Fitting a helical minibinder to a Bacteroidota sorting domain

An exposed β-sheet poses an awkward chemical problem: a binder must cover nonpolar side chains while accommodating the polar groups between them. Here the sheet belongs to a secretion system C-terminal sorting domain-containing protein from Bacteroidota, and the binder has 80 residues.

Target sequence: MLHVFPNPANQYVVNAYKLDKEGELSIVSQDGRIVHTQIINPGQNQVVVRVNYLTSGIYVARMVEGKKVHSTKFTVK

Starting binder sequence: DLSDLDLSDDVLQQVAKLMVKYLERLKEAKKKGESYEKAEKEFRKSIVKLLRKNGIKDKKARKKFAFDHQKTLDSEVDNQ

Predicted structure:
């Protein structure tokens, strides 16, 4: 499960998740470019990403845990 | 509108932790048909305390930050 808020966002987004093992969080722009990536671990349930430098538009937060992929869309204002 | 404050990454991560806990609490209150008021007050107090401990001395700025975040999160739950 991956929940991203606030939506829309202007300064940052919180990525709230539950993992069983090490995963990877990415933020992908509407043209497919990865604008952020980081390793995430089961000992944490959330990570904050600053988005104030991103152009306004639709983005996808993507979480990969082994072969499992979760994604959700959000808007940067 | 979430923030006018220039917070360090560490403080912002702590803010995010409080926001997640608050959202979970609101979702439970909504499910049970309970008022949000107690959760709202406790959330705002927690945010103000965190900001004060981390060098944000402007009392009005701390309260505005807390209120703006609370309003945003209430809307997130109510729009679901």
């Amino acid at each position: 499960m991956l929940h991203v808020f606030p939506n829309p966002a202007n300064q940052y987004v919180v990525n709230a998740y539950k993992l069983d093992k090490e995963g990877e969080l990415s933020i992908v722009s509407q043209d497919g470019r990865i604008v952020h990536t980081q390793i995430i671990n089961p000992g944490q349930n959330q990570v904050v990403v600053r988005v104030n430098y991103l152009t306004s538009g639709i983005y996808v937060a993507r979480m990969v845990e082994g072969k499992k992929v979760h994604s959700t869309k959000f808007t940067v204002k | 509108d979430l923030s006018d404050l220039d917070l360090s990454d560490d403080v912002l991560q702590q803010v995010a932790k409080l926001m997640v806990k608050y959202l979970e609490r609101l979702k439970e209150a909504k499910k049970k048909g309970e008022s949000y008021e107690k959760a709202e007050k406790e959330f705002r107090k927690s945010i103000v305390k965190l900001l004060r401990k981390n060098g944000i001395k402007d009392k009005k700025a701390r309260k505005k930050f807390a209120f703006d975040h609370q309003k945003t999160l209430d809307s997130e739950v109510d729009n679901q």

Initially, the binder's first helix lays Leu12, Ala16, Met19, Val20 and Leu23 across target Phe5, Tyr12, Val14 and Val48. Its third helix and N-terminal loop add further contacts. All structures and binding outcomes are computed, and none has been tested experimentally. Each design is made from the parent, the best binder so far.

Design 1. As far as binding the target goes, L2Y/A16E is predicted to be highly detrimental. In the parent, loop residue Leu2 touches target Pro6 and Tyr12, while Ala16 in helix 1 sits against target Val14 and Val48. The mutant cannot be placed reliably. A carboxylate may fit poorly between valines, but neither mutation is tested alone.

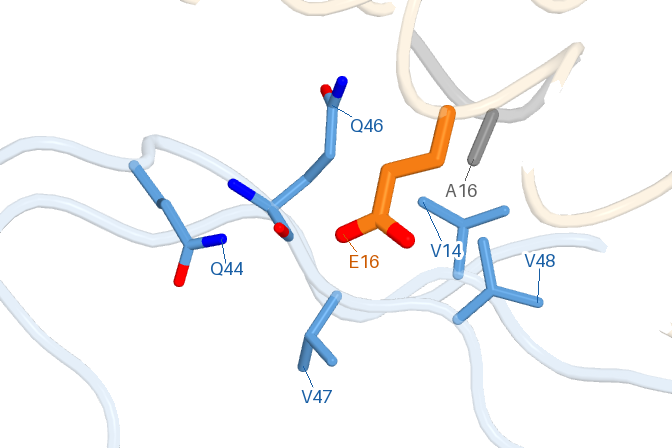
A16E near target Val14, Gln46 and Val48, with the old side chain gray, the new one orange and target residues blue. In every panel, a dashed line is a polar contact in that particular model; the text counts only contacts that most of the models share.

Design 2. L2V/V20I on the binder sends predicted binding down from the parent. Ile20 keeps the helix 1 contacts with target Phe5 and Gln46, but Val2 loses hold of target Pro6 and Tyr12. Either the shorter loop side chain or the added bulk in the helix could be responsible.

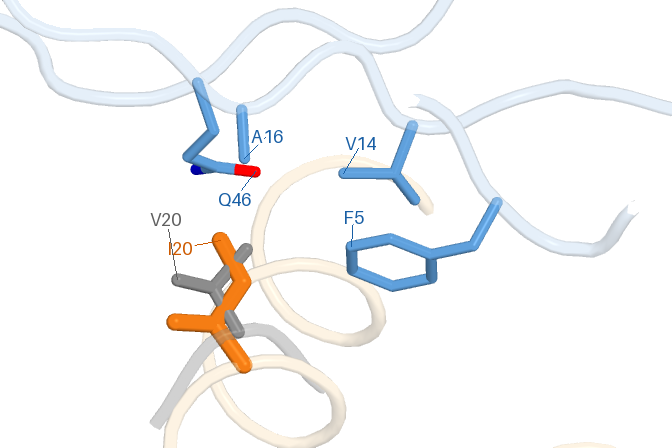
V20I beside target Phe5, Val14 and Gln46.

Design 3. With L12I, affinity is expected to stay about level, and the parent stands. Isoleucine still covers target Tyr12 and Val48 from helix 1, though it no longer reaches target Arg50. With other contacts shifting both ways, the site seems to tolerate a differently branched hydrocarbon.

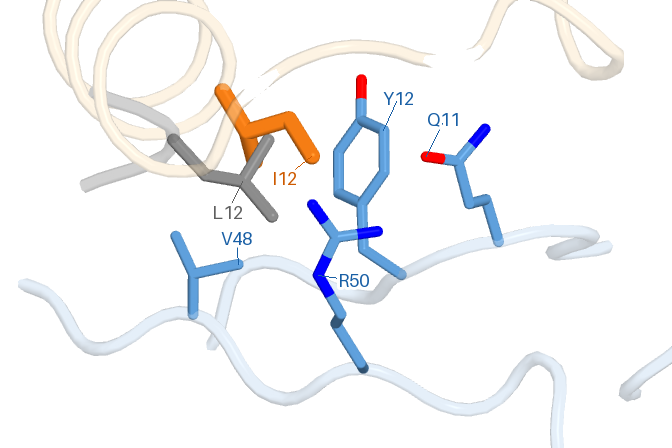
L12I among target Tyr12, Val48 and Arg50.

Design 4. For modelled binding, L73Y is detrimental. Leu73 in helix 3 rests against target Phe5, whereas the tyrosine mutant finds no dependable binding position. The larger, hydroxyl-bearing ring may not fit there.

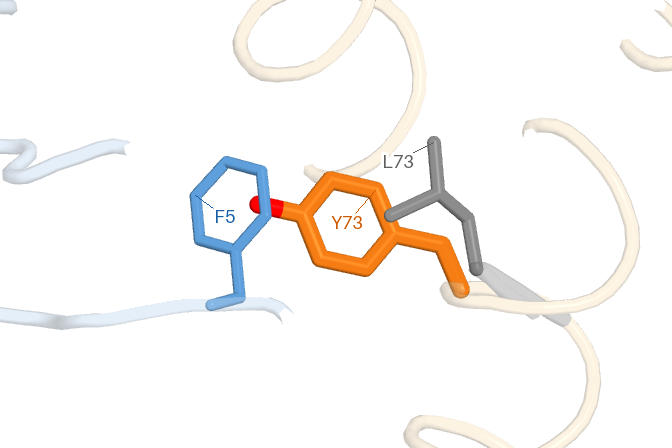
L73Y beside target Phe5, with the variant laid onto the parent's pose.

Design 5. T72N moves predicted binding up, giving a new parent. Thr72 in helix 3 only grazes target Pro6; asparagine settles against it and hydrogen-bonds to the backbone of target Asn7. The amide's longer reach plausibly explains the gain, although binder Leu23 and Lys27 also pick up target His3 and some other helix 1 contacts lapse.

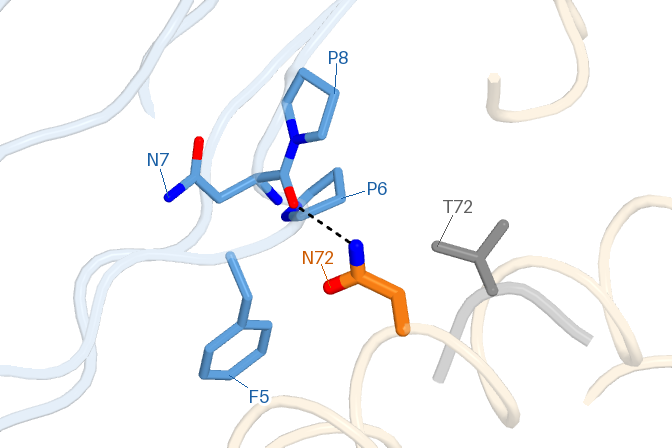
T72N beside target Pro6 and Asn7.

Design 6. With L12M/K17H/K27Y/H69M, affinity is expected to fall sharply. In the parent's first helix, Leu12 covers target Tyr12 and Val48, Lys17 brushes target Gln46, and Lys27 hydrogen-bonds to target His3. His69 in helix 3 makes a hydrogen bond to target Tyr12 that methionine would poorly replace. The mutant has no trustworthy placement, so the cause remains unresolved.

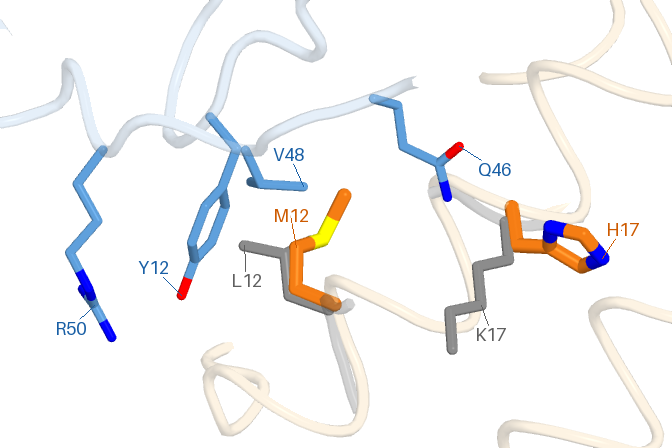
L12M and K17H with target Tyr12, Gln46, Val48 and Arg50.

Design 7. As far as predicted binding goes, S8P is roughly neutral and is not kept. Serine and proline at this loop position both merely skim target Arg50, so there is probably little interaction to change.

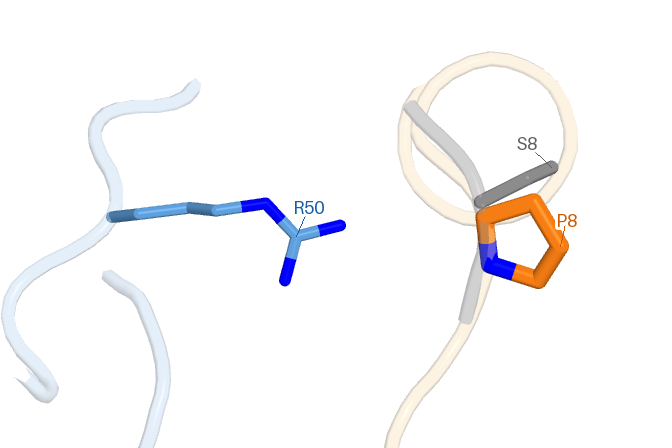
S8P near target Arg50.

Design 8. L7M/N72S leaves computed binding about flat, and the parent is retained. Loop residue 7 hydrogen-bonds to target Arg50 through its backbone, which methionine preserves. Ser72 keeps asparagine's contacts with target Pro6 and the Asn7 backbone. Since serine is short, hydrogen-bond geometry may matter more here than reach alone.

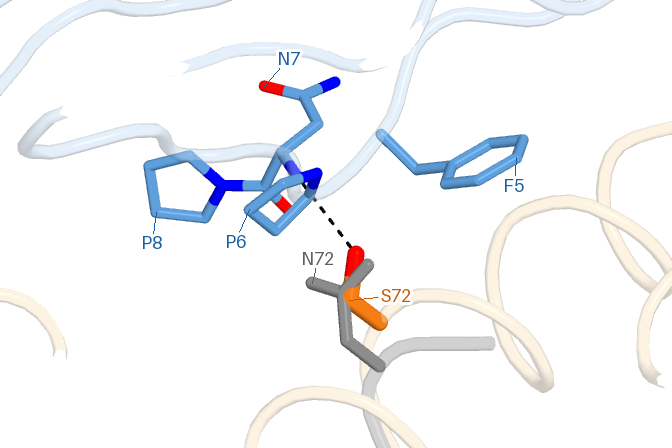
N72S beside target Pro6 and Asn7.

Design 9. With A16G/L73F, predicted affinity drops steeply, and no reliable complex emerges. Glycine removes the methyl group that meets target Val14 and may loosen helix 1. Phenylalanine, like tyrosine earlier, puts a ring where leucine meets target Phe5. Either could contribute.

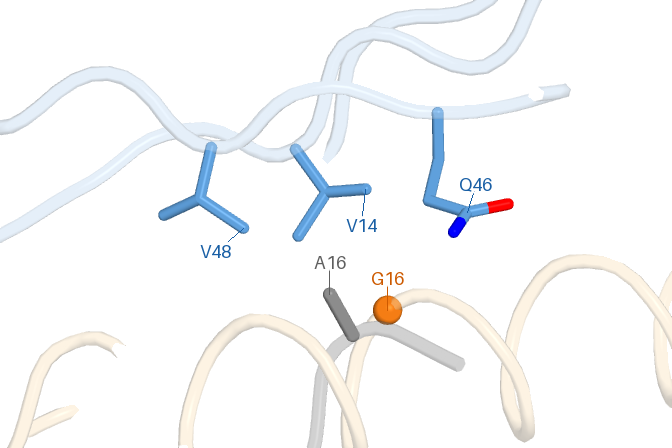
A16G facing target Val14, Gln46 and Val48.

Design 10. For binding the target, L2T is predicted to be detrimental. Leu2 leans on target Pro6, but threonine makes no lasting contact, and binder Lys27 also loses its packing against target His3. Proline's ring probably prefers a nonpolar partner.

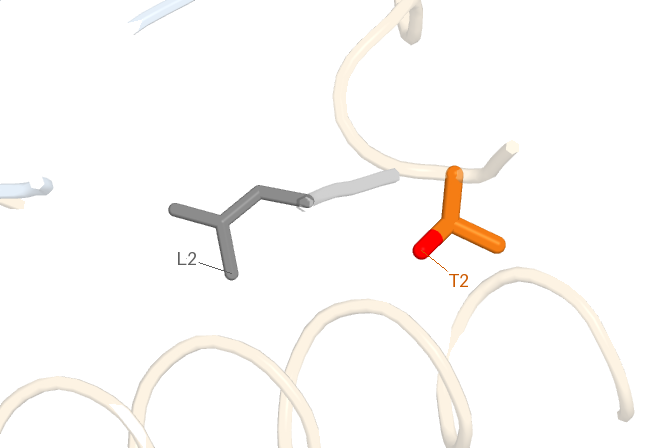
L2T with the old binder laid onto the new pose and no target residue close enough to draw.

Design 11. L2V/L23F brings modelled binding up, and both mutations enter the parent. Val2 holds target Pro6 here, unlike in design 2. Phe23 in helix 1 inherits leucine's contacts with target His3 and Phe5, and binder Val20 regains target Phe5, although hydrogen bonds to target His3 disappear. An aromatic ring may suit these aromatic neighbors, but its contribution is not isolated.

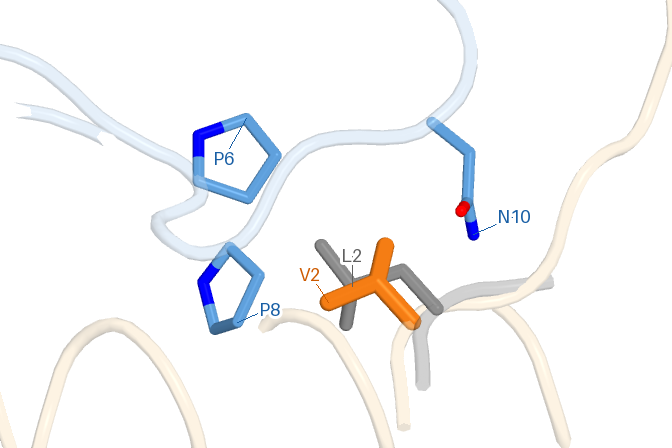
L2V near target Pro6, Pro8 and Asn10.

Design 12. With D9M/K27M/L73I/E76K, affinity is expected to increase, and the set is carried forward. In helix 1, Met9 trades a salt bridge with target Arg50 for packing against target Val48 and Arg50, while Met27 gives up a faint touch on target His3. In helix 3, Ile73 keeps target Phe5, and Lys76 lies against target His3 and Phe5, which glutamate only brushed. Broader nonpolar coverage may explain the combined gain.

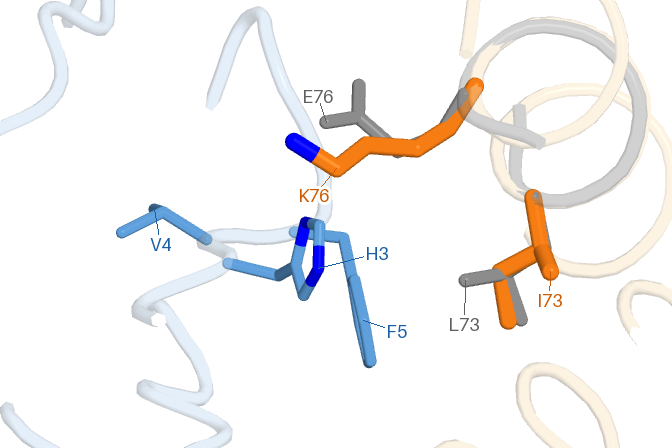
E76K and L73I beside target His3, Val4 and Phe5.

Design 13. As far as computed binding goes, F23S/N72E is severely detrimental, and the binder shifts position. Residue 23 leaves target His3 and Phe5 for target Met1; residue 72 leaves target Pro6 and Asn7 for target His3. Losing the ring, adding a charge beside the target loop, or both may undo the original fit.

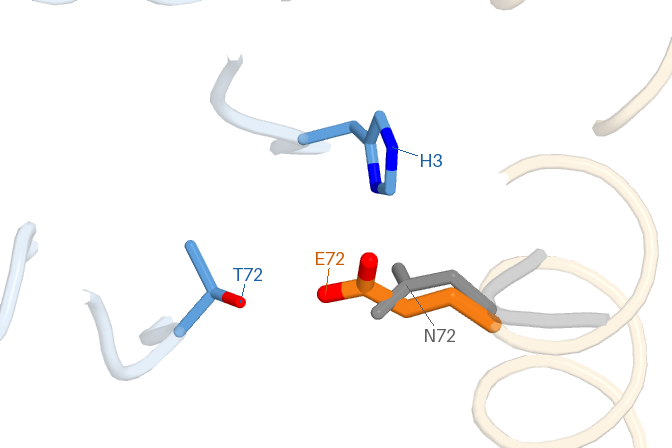
N72E with target His3 and Thr72, the old binder laid onto the new pose.

Design 14. D1K/A16L takes predicted binding far below the parent's, leaving no credible placement. The N-terminal Asp1 forms a salt bridge with target Lys77, which lysine cannot do. Leucine may also be too bulky where Ala16 meets target Val14, but the effects cannot be separated.

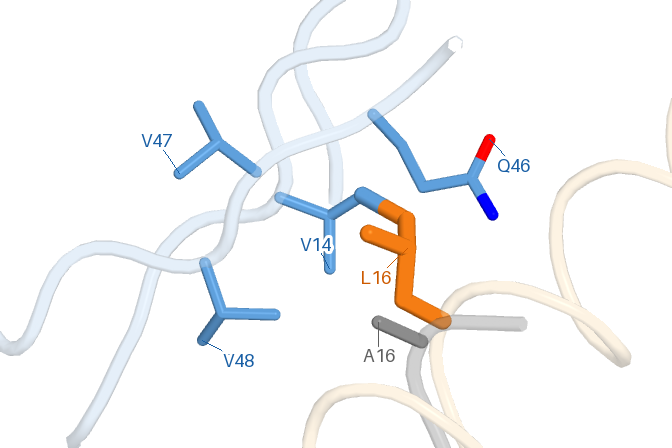
A16L facing target Val14, Gln46 and Val48.

Design 15. With L12E/N72S, affinity is expected to decrease greatly. Glu12 still touches target Tyr12 and gains a salt bridge to target Arg50, yet both it and binder Met9 lose target Val48. Ser72 preserves its contacts, as in design 8, so suspicion falls on placing a charge over a nonpolar patch.

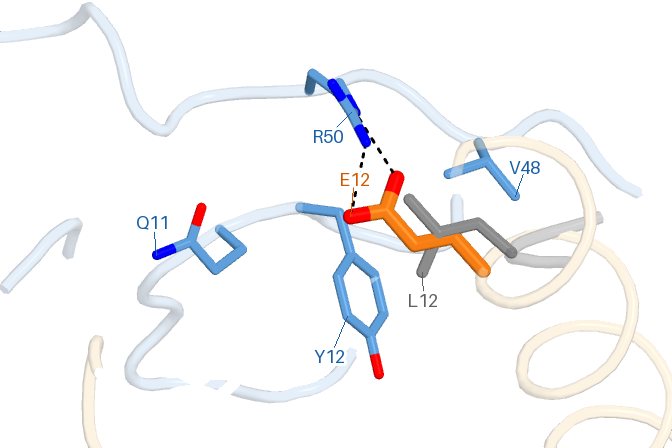
L12E among target Gln11, Tyr12, Val48 and Arg50.

Design 16. For predicted binding, D1S/L12E/Y22F/K76E is strongly detrimental. Glu12 again pairs with target Arg50, now losing both target Tyr12 and Val48. Ser1 forfeits the bridge to target Lys77, Glu76 only grazes target His3 and Phe5, and residue 22 in helix 1 has no stable contact either way. The new salt bridge apparently cannot repay these losses.

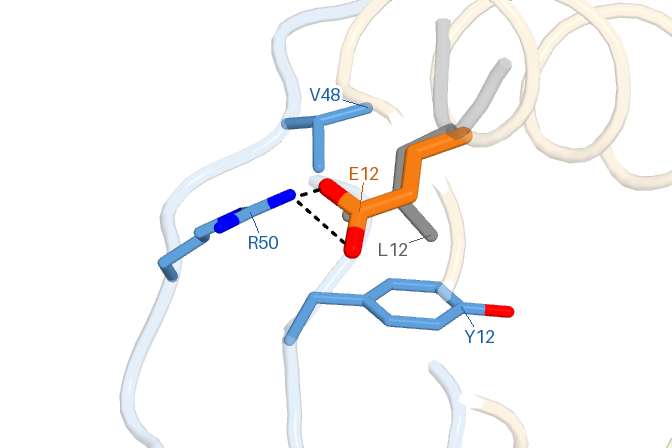
L12E with target Tyr12, Val48 and Arg50.

Design 17. S8R/K17N moves predicted binding up from the parent, and both mutations are kept. Arg8, like serine, scarcely meets target Arg50. Asn17 turns lysine's glancing contact with target Gln46 into a hydrogen bond. That polar pairing is the likelier explanation, though it is not tested alone.

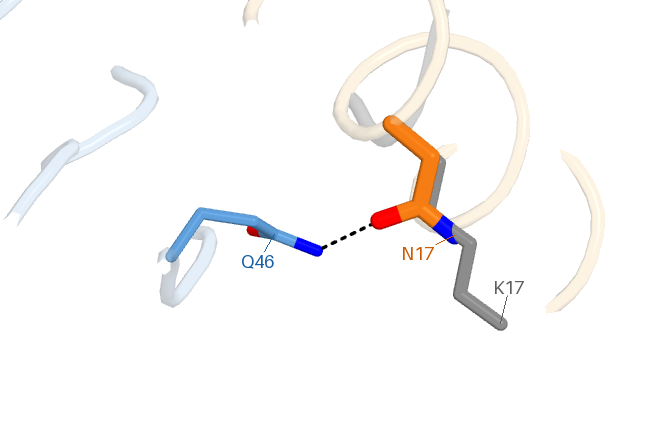
K17N beside target Gln46.

Design 17 is the best overall, carrying L2V/S8R/D9M/K17N/L23F/K27M/T72N/L73I/E76K. It is predicted to bind far better than the starting binder, with a confidently modelled interface.

Final binder sequence: DVSDLDLRMDVLQQVANLMVKYFERLMEAKKKGESYEKAEKEFRKSIVKLLRKNGIKDKKARKKFAFDHQKNIDSKVDNQ

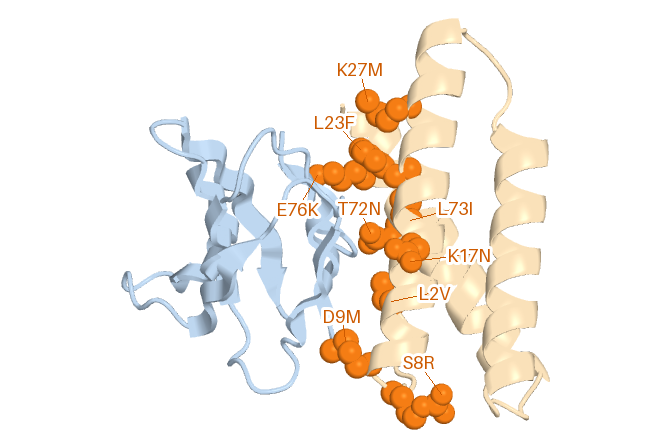
The final complex, with the target pale blue, the binder pale orange and side chains that differ from the start as orange spheres.

The predictions favor a nonpolar face on helix 1: Met9 against target Val48 and Arg50, leucine or isoleucine at 12 over target Tyr12 and Val48, and a small Ala16 against target Val14. Binder Met19, Val20 and Phe23 gather around target Phe5, joined from helix 3 by an aliphatic residue at 73 and by Lys76. In the binder's loop, a nonpolar residue 2 covers target Pro6, though valine does so only in some designs.

Around this core, the models favor hydrogen bonds from binder Asn17 to target Gln46, His69 to target Tyr12, asparagine or serine at 72 to the target Asn7 backbone, and the binder's residue 7 backbone to target Arg50. They disfavor threonine at binder position 2 and tyrosine at 73. On the less certain evidence of combined mutations, they also disfavor glutamate at 12 or 72, serine at 23, phenylalanine at 73, and glycine, leucine or glutamate at 16.